# Reading a nanobody interface on a GNAT acetyltransferase

The target is an acetyltransferase (GNAT) domain protein. The site spans several helices, the neighboring β-strands and their connecting loops, and the binder is a 125-residue nanobody (VHH).

Target sequence: MKPDYKLVAKAKYIHMTADLASEVWHEVYKRYFPAKQLDTLIENLQSADAIEADIDNDVNYFLVFLGSSLIGYFAWKMENTSLHLLHLYLKPEYRGKAIGRDIVASCERLARGEGRGRVWCGVNAKALPVQQFLKARGYRSLGPAESEGGIERNELIFERML

Starting nanobody: QVQLQESGGGLVQAGGSLRLSCAASGRTNNIIAYGWFRKAPGKEREFVAAITTFDGDTYYADSVKGRFAFSRDNAKNTVYLQMNSLKPEDTAVYYCVAIVIYALFLGGPVFRNYWGQGTQVTVSS

Here is the predicted structure of the unmutated complex.
């Protein structure tokens, strides 16, 4: 059975995405933040209101279904020359089954079809499994992110030229 | 993106006080902490103080403990550094920083630092 992707455009799907994001973020980010701080971050960044604001700012969200089961979500923003991959989250039981690989491949095909020659993302510099996953998908590290204040050593930029 | 504007610097005699302000604009809902750093001529940039946005907890460099107080305005998006009992050694350009989080696909938080332009504090003997 192959996953289906559903564009998040209507209130029903926005609320489904927010509910799923809350569940997955509590599991993924629990070790980085106290519970009350994590609740605040989720409300500010991935609540229904926050997701709607992202969509209004040209971020495209997708729900991932396996049959009738909601198993994850992802998001990207189309830029002038590239696709910026922002989110990819799967429920724990659906990880390690090549679903994340297939989502990334679908984003690459879309970027190429829309005339973009690049997919890129920022990755936590200490998240070695994520970096290895990206390298296995043909991504290369461009090194630390840069900002007005200099080098952002906790973030690495990865890209794939298409 | 967040943008930071510092104000409140100036010239003051030793033993005096100044209150620095840092106003944040743009996207502010993912700021998890504010900080103050300072840069004196011939020295590396040094940490002064930090405040976490979730609980308002404050942290200070040993050199300023008991003299400086970091606070956040209930009107939001502005933080203050009250600097008392100033010493010539406190002379520096003071920079506000916002520590911003965003979540990335497949794991781990990513943090970025956004810096203000700086405000000069000069303490004469």
């Amino acid at each position: 059975m192959k996953p289906d992707y559903k564009l998040v455009a209507k209130a029903k799907y926005i609320h489904m995405t927010a509910d799923l994001a809350s569940e997955v973020w509590h599991e993924v980010y629990k070790r980085y933040f106290p519970a009350k701080q994590l609740d605040t971050l989720i409300e500010n960044l991935q609540s229904a209101d926050a997701i709607e604001a992202d969509i209004d700012n040209d971020v495209n969200y997708f729900l991932v279904f396996l049959g009738s089961s909601l198993i994850g979500y992802f998001a990207w923003k189309m830029e002038n020359t590239s696709l910026h991959l922002l989110h990819l989250y799967l429920k724990p039981e659906y990880r390690g089954k090549a679903i994340g690989r297939d989502i990334v491949a679908s984003c690459e095909r879309l970027a190429r079809g829309e005339g973009r020659g690049r997919v890129w993302c920022g990755v936590n510099a200490k998240a070695l499994p994520v970096q290895q996953f990206l390298k296995a998908r043909g991504y290369r590290s461009l090194g630390p992110a840069e900002s007005e204040g200099g080098i952002e050593r906790n973030e690495l930029i990865f890209e794939r030229m298409l | 993106q967040v943008q930071l504007q510092e104000s409140g610097g100036g010239l003051v005699q030793a033993g005096g006080s100044l209150r620095l302000s840092c106003a944040a604009s743009g996207r502010t809902n993912n700021i998890i902490a504010y900080g103050w750093f300072r840069k004196a001529p011939g020295k590396e940039r040094e940490f002064v103080a930090a405040i976490t946005t979730f609980d308002g907890d404050t942290y200070y460099a040993d050199s300023v403990k008991g003299r400086f107080a970091f606070s956040r305005d209930n009107a939001k998006n502005t933080v203050y550094l009250q600097m008392n009992s100033l010493k010539p050694e406190d002379t520096a350009v003071y920079y506000c920083v916002a520590i911003v989080i965003y979540a990335l696909f497949l794991g781990g938080p990513v943090f970025r630092n956004y810096w203000g332009q700086g405000t000069q504090v000069t303490v004469s003997s």

Residues are numbered sequentially along each chain, not by an antibody scheme. All structures and outcomes here are computed predictions, and none has been checked at the bench. Mutations are always in the binder, and each trial is compared with the parent sequence, meaning the best design up to that point.

## The CDR loops across the site

Trial 1 pairs N29L with V110Y and gives a poorer predicted binder. In the parent sequence, binder N29 in CDR1 hydrogen-bonds to target N44, while V110 in CDR3 rests against target N124 and E155. Leucine has no side-chain amide and tyrosine needs much more room than valine, so either could be responsible. The variant has no reliable pose to inspect.

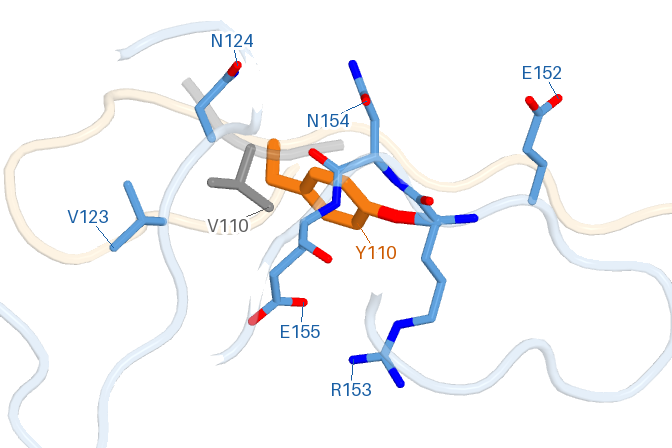
V110Y near target N124, N154 and E155, with the old side chain gray, the new one orange and target residues blue. The close-ups each come from a single predicted structure, whose polar contacts are dashed; the description keeps to bonds found in a majority of the models.

Trial 2, F54Y with P109N, is a predicted loss. Binder F54 in CDR2 lies against target Q37, and P109 in CDR3 sits among target Y29, Y32 and F33, with a backbone hydrogen bond to target N124. A polar asparagine may suit that aromatic cluster badly, but the new pose is uncertain and the added hydroxyl at 54 could also matter.

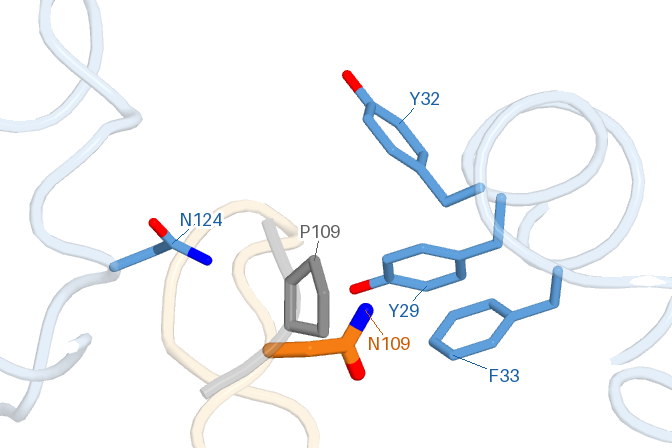
P109N with target Y29, Y32, F33 and N124.

In trial 3, I32F and Y102H make a poorer predicted binder. Binder I32 in CDR1 only grazes target Q37 and L41, and Y102 in CDR3 has no consistent target contact. The variant cannot be placed with confidence, and such sparse starting contacts do not explain the result.

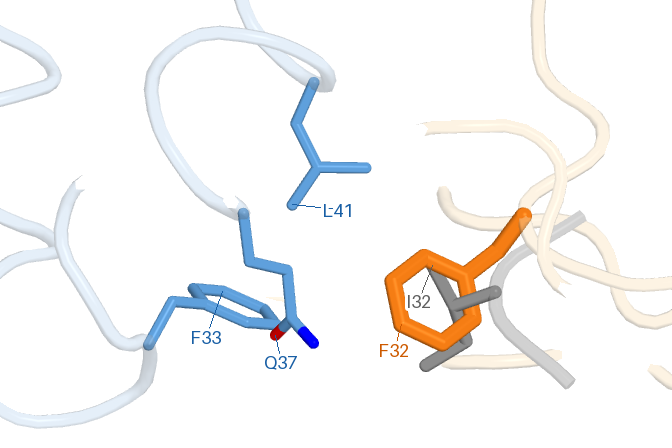
I32F beside target F33, Q37 and L41.

## CDR3 and the target's aromatic residues

Trial 4 combines L104F and G108Q, both in CDR3, for a predicted gain. Binder L104 lies on target G122 and V123, whereas the phenylalanine contacts target W25, Y73, H87, L88 and Y89 in a shifted pose. At 108, glycine hardly reaches the target, but glutamine hydrogen-bonds to target Y32 and touches A127. Both added aromatic packing and the new polar contact are plausible contributors. The parent sequence takes both mutations.

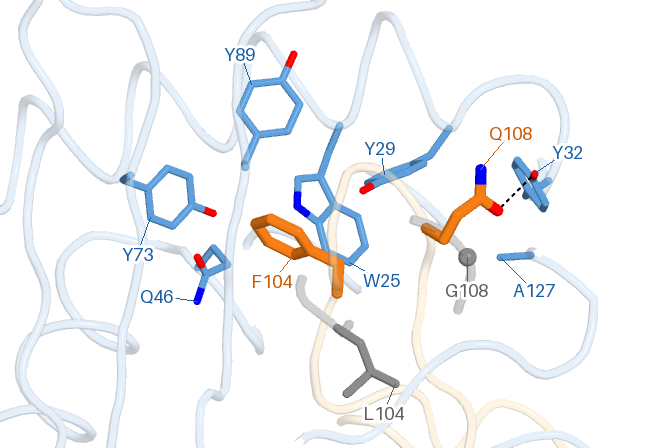
L104F and G108Q among target W25, Y29, Y32, Y73, Y89 and A127.

F111W alone, in trial 5, produces a predicted loss. Binder F111 in CDR3 packs against target F33 in the parent sequence. Tryptophan keeps the aromatic character but leaves no trustworthy pose, suggesting that its larger ring does not fit here.

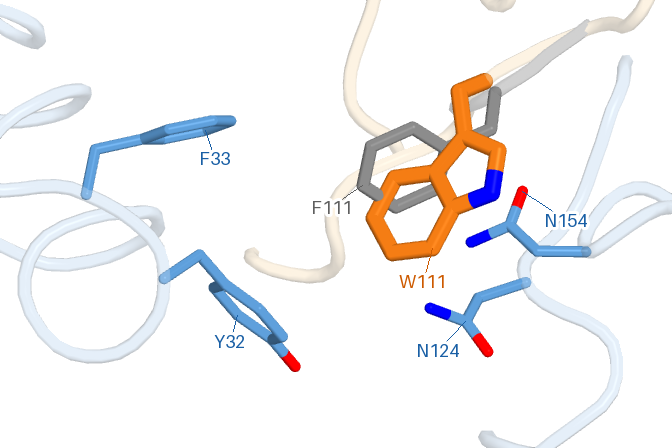
F111W near target Y32, F33, N124 and N154.

Trial 6 makes only V110L, and the variant is a poorer predicted binder. Binder V110 now sits against target G122 and E155, while the leucine version has no dependable placement. Together with the tyrosine in trial 1, this suggests a snug space suited to a short, β-branched side chain.

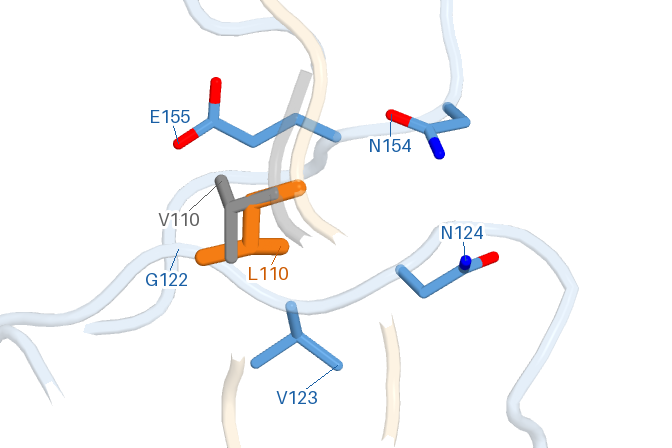
V110L with target G122, V123, N124, N154 and E155.

With R27Y and P109F, trial 7 is a predicted loss. Binder R27 in CDR1 hydrogen-bonds to the backbone of target N44, and P109 contacts target Y29 and Y32. Tyrosine may not reproduce that bond, or phenylalanine may crowd the target's rings. The pose is too uncertain to tell.

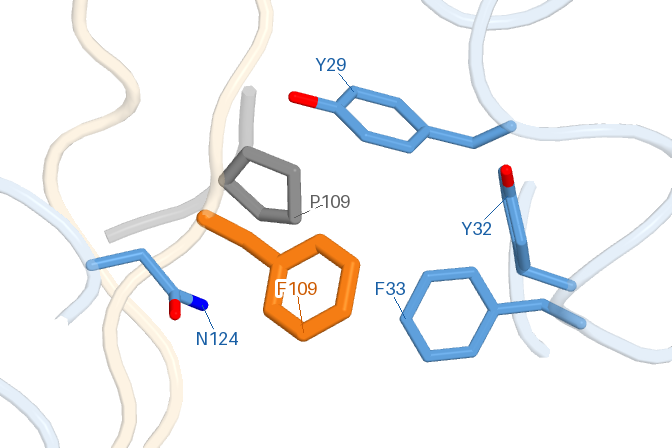
P109F beside target Y29, Y32, F33 and N124.

Trial 8 brings T53Y and P109L, yielding a better predicted binder. Position 53 in CDR2 has no lasting target contact before or after. Binder L109 keeps the backbone bond to target N124 and packs against target W25, Y29 and F33, where proline touched Y29 and Y32.

A flexible aliphatic side chain may suit this cluster better than polar asparagine or bulky phenylalanine. However, each substitution at 109 comes with a second mutation, and Y53 could act indirectly. Both T53Y and P109L carry forward.

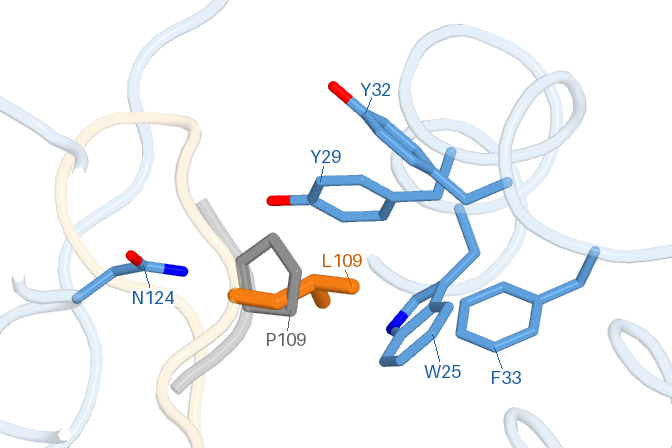
P109L among target W25, Y29, Y32, F33 and N124.

Trial 9, I101F with F104L, delivers a large predicted gain. Binder I101 in CDR3 touches target L41 and L45. Phenylalanine keeps those contacts and adds target W25, Y29 and F33, bridging aliphatic and aromatic parts of the site. The pose shifts again, and position 104 returns to target G122 and V123, giving up its latest contacts with target W25, Y29 and Q46 and its backbone bonds to H87 and L88.

One reading is that F101 takes over the aromatic packing that F104 supplied, although neither mutation is isolated. Both enter the parent sequence, restoring the original leucine at 104.

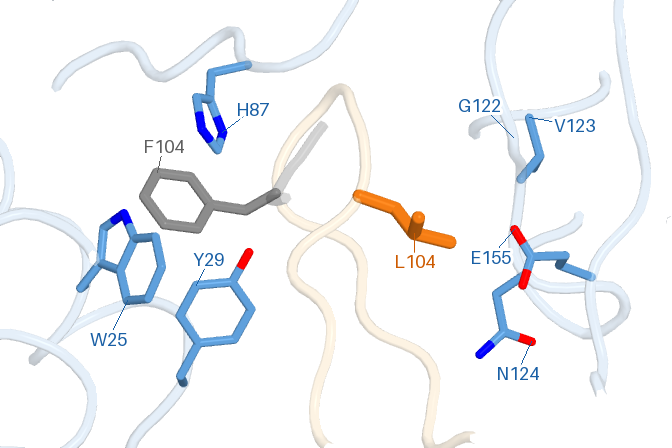
F104L with target W25, Y29, H87, G122, V123 and E155.

## CDR3 along the strands and the adjoining helix

Trial 10 introduces N30S and L106M, with essentially no predicted change. Binder N30 in CDR1 contacts target L45, which the shorter serine only brushes. In CDR3, M106 meets the same target residues as leucine: L88, V130 and F133. That hydrophobic patch appears to accept either side chain, and the parent sequence is kept.

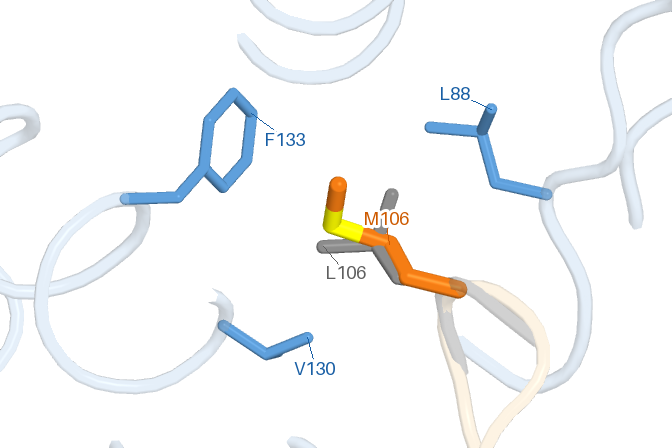
L106M against target L88, V130 and F133.

L106M returns with R112Y in trial 11, and predicted binding stays about level. Methionine again preserves the leucine's contacts. Binder R112 in CDR3 forms a salt bridge with target E155, whereas tyrosine hydrogen-bonds to E155 and packs against target E152. A neutral hydrogen-bond donor may therefore stand in for the charge. Neither mutation is retained.

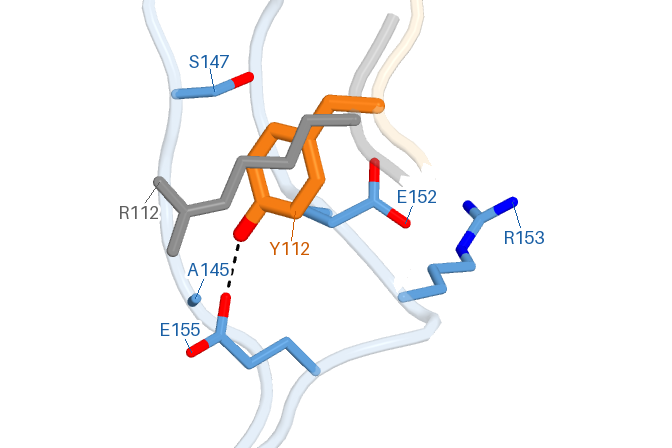
R112Y near target S147, E152, R153 and E155.

Trial 12, L104S plus R112I, gives a much poorer predicted binder. Serine makes only glancing contacts where binder L104 covered target G122 and V123. Isoleucine at 112 touches target R153 but cannot form the salt bridge to E155. The loss of nonpolar packing and the loss of a partner for that carboxylate could both contribute.

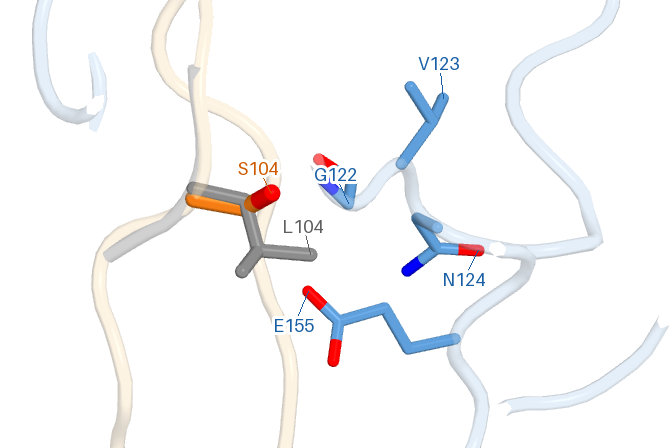
L104S beside target G122, V123, N124 and E155.

Trial 13 tests L104Q by itself and shows a predicted loss. Glutamine still touches target G122 and gains a hydrogen bond to E155, but both it and binder Q108 lose their packing on target V123. An exposed carboxylate already bonds well to water, so the new bond may not repay the lost hydrophobic contact.

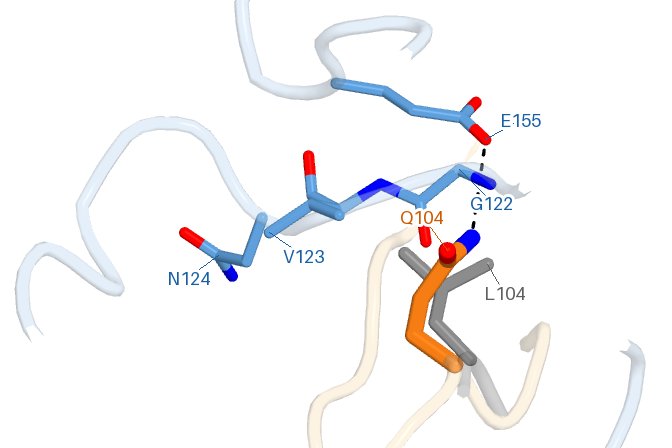
L104Q with target G122, V123, N124 and E155.

In trial 14, the L106V and F111Y variant is a poorer predicted binder. Valine retains target V130 but no longer reaches L88 or F133, while binder Y111 contacts target F33 just as phenylalanine does. Since methionine preserves the whole patch, insufficient length at 106 is a reasonable explanation, though a cost from the hydroxyl at 111 cannot be excluded.

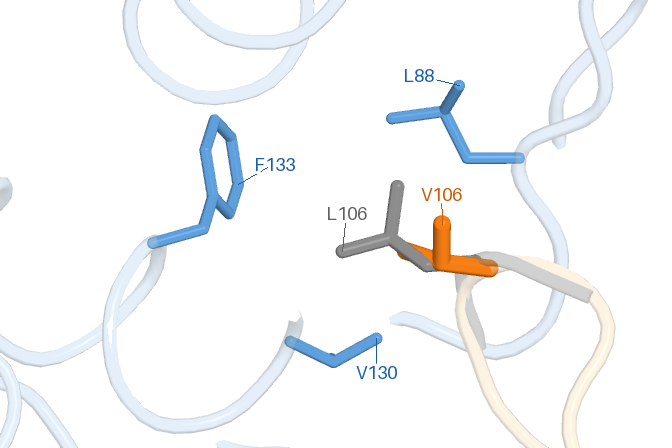
L106V facing target L88, V130 and F133.

Trial 15 joins F101D to R112V, resulting in a large predicted loss. Aspartate puts a charge where binder F101 packs among target W25, Y29, F33, L41 and L45, and valine removes the salt bridge to target E155. Burying a carboxylate there would probably be costly, but no credible pose emerges and the two effects cannot be separated.

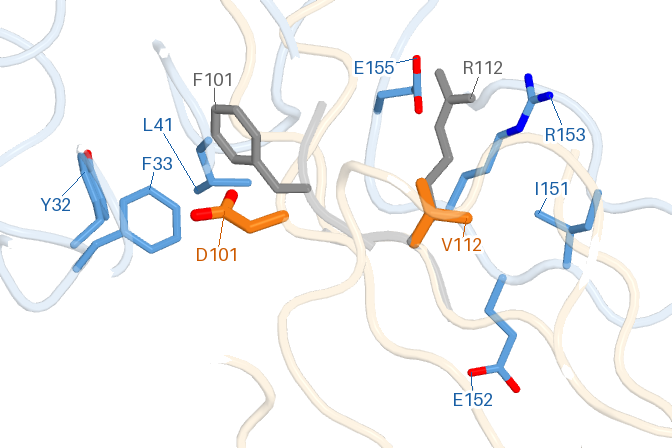
F101D and R112V, laid onto the parent sequence's pose, near target F33, L41, E152 and E155.

N29H and L104P, in trial 16, make a far poorer predicted binder. Binder N29 packs against target N44 and bonds to it through the backbone, while histidine scarcely touches it. Proline loosens the packing of L104 on target G122 and V123, and neighboring binder F105 loses target L85 and V104. Proline's restricted backbone may reshape CDR3, adding to any cost in CDR1.

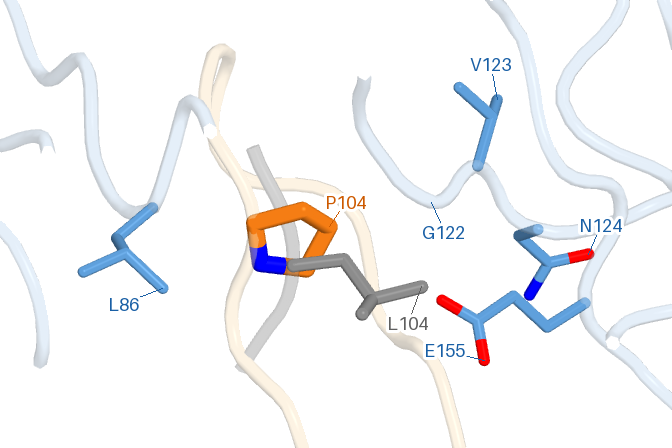
L104P near target L86, G122, V123, N124 and E155.

## CDR2 on the helical face

Trial 17 makes the single mutation F54I, a predicted gain. Binder F54 contacts target K36 and Q37, and isoleucine keeps both while adding target T40. A compact, branched side chain may settle against the nonpolar parts of these residues better than a flat ring. The mutation is kept.

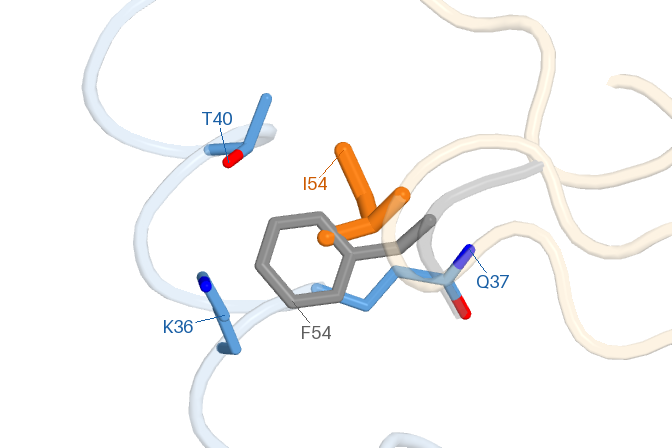
F54I against target K36, Q37 and T40.

## What this target wants from a binder

The best design overall comes from trial 17 and carries T53Y, F54I, I101F, G108Q and P109L. It is a much better predicted binder than the starting nanobody, and its interface is modelled with confidence.

Final nanobody: QVQLQESGGGLVQAGGSLRLSCAASGRTNNIIAYGWFRKAPGKEREFVAAITYIDGDTYYADSVKGRFAFSRDNAKNTVYLQMNSLKPEDTAVYYCVAIVFYALFLGQLVFRNYWGQGTQVTVSS

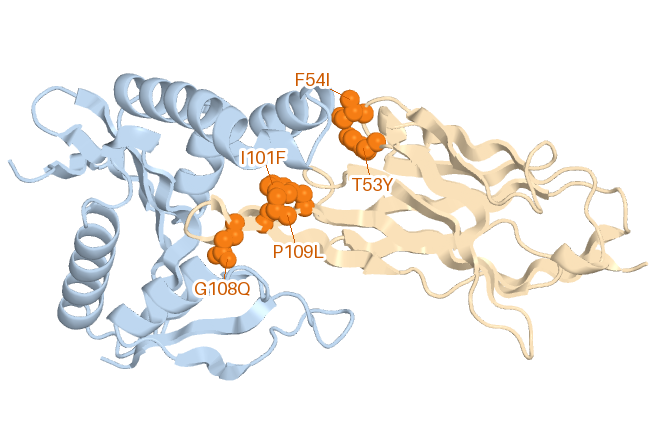
The final complex, with the target pale blue, the binder pale orange and side chains that differ from the start shown as orange spheres.

The predictions favor a CDR3 that covers the target's hydrophobic surfaces with well-sized side chains. Binder F101 spans target W25, Y29, F33, L41 and L45, with L109 nearby on target Y29 and Y32. Alongside F101, position 104 favors leucine over target G122 and V123. Position 106 accepts leucine or methionine, both long enough to reach target L88, V130 and F133. Binder F105, never varied, packs against target L85, H87, L88, V104 and C121.

Around this core, the models favor compact valine at binder position 110, phenylalanine at 111 and isoleucine at 54. Polar contacts complete the interface: binder Q108 bonds to the backbone of target N124, N29 stays against target N44, and arginine or tyrosine at 112 partners target E155.

The clearest things to avoid, each a predicted loss on its own, are glutamine at 104, leucine at 110 and tryptophan at 111. Paired mutations argue less directly against a charge at 101, serine or proline at 104, a shorter side chain at 106, asparagine or phenylalanine at 109, aliphatic residues at 112, and replacing N29.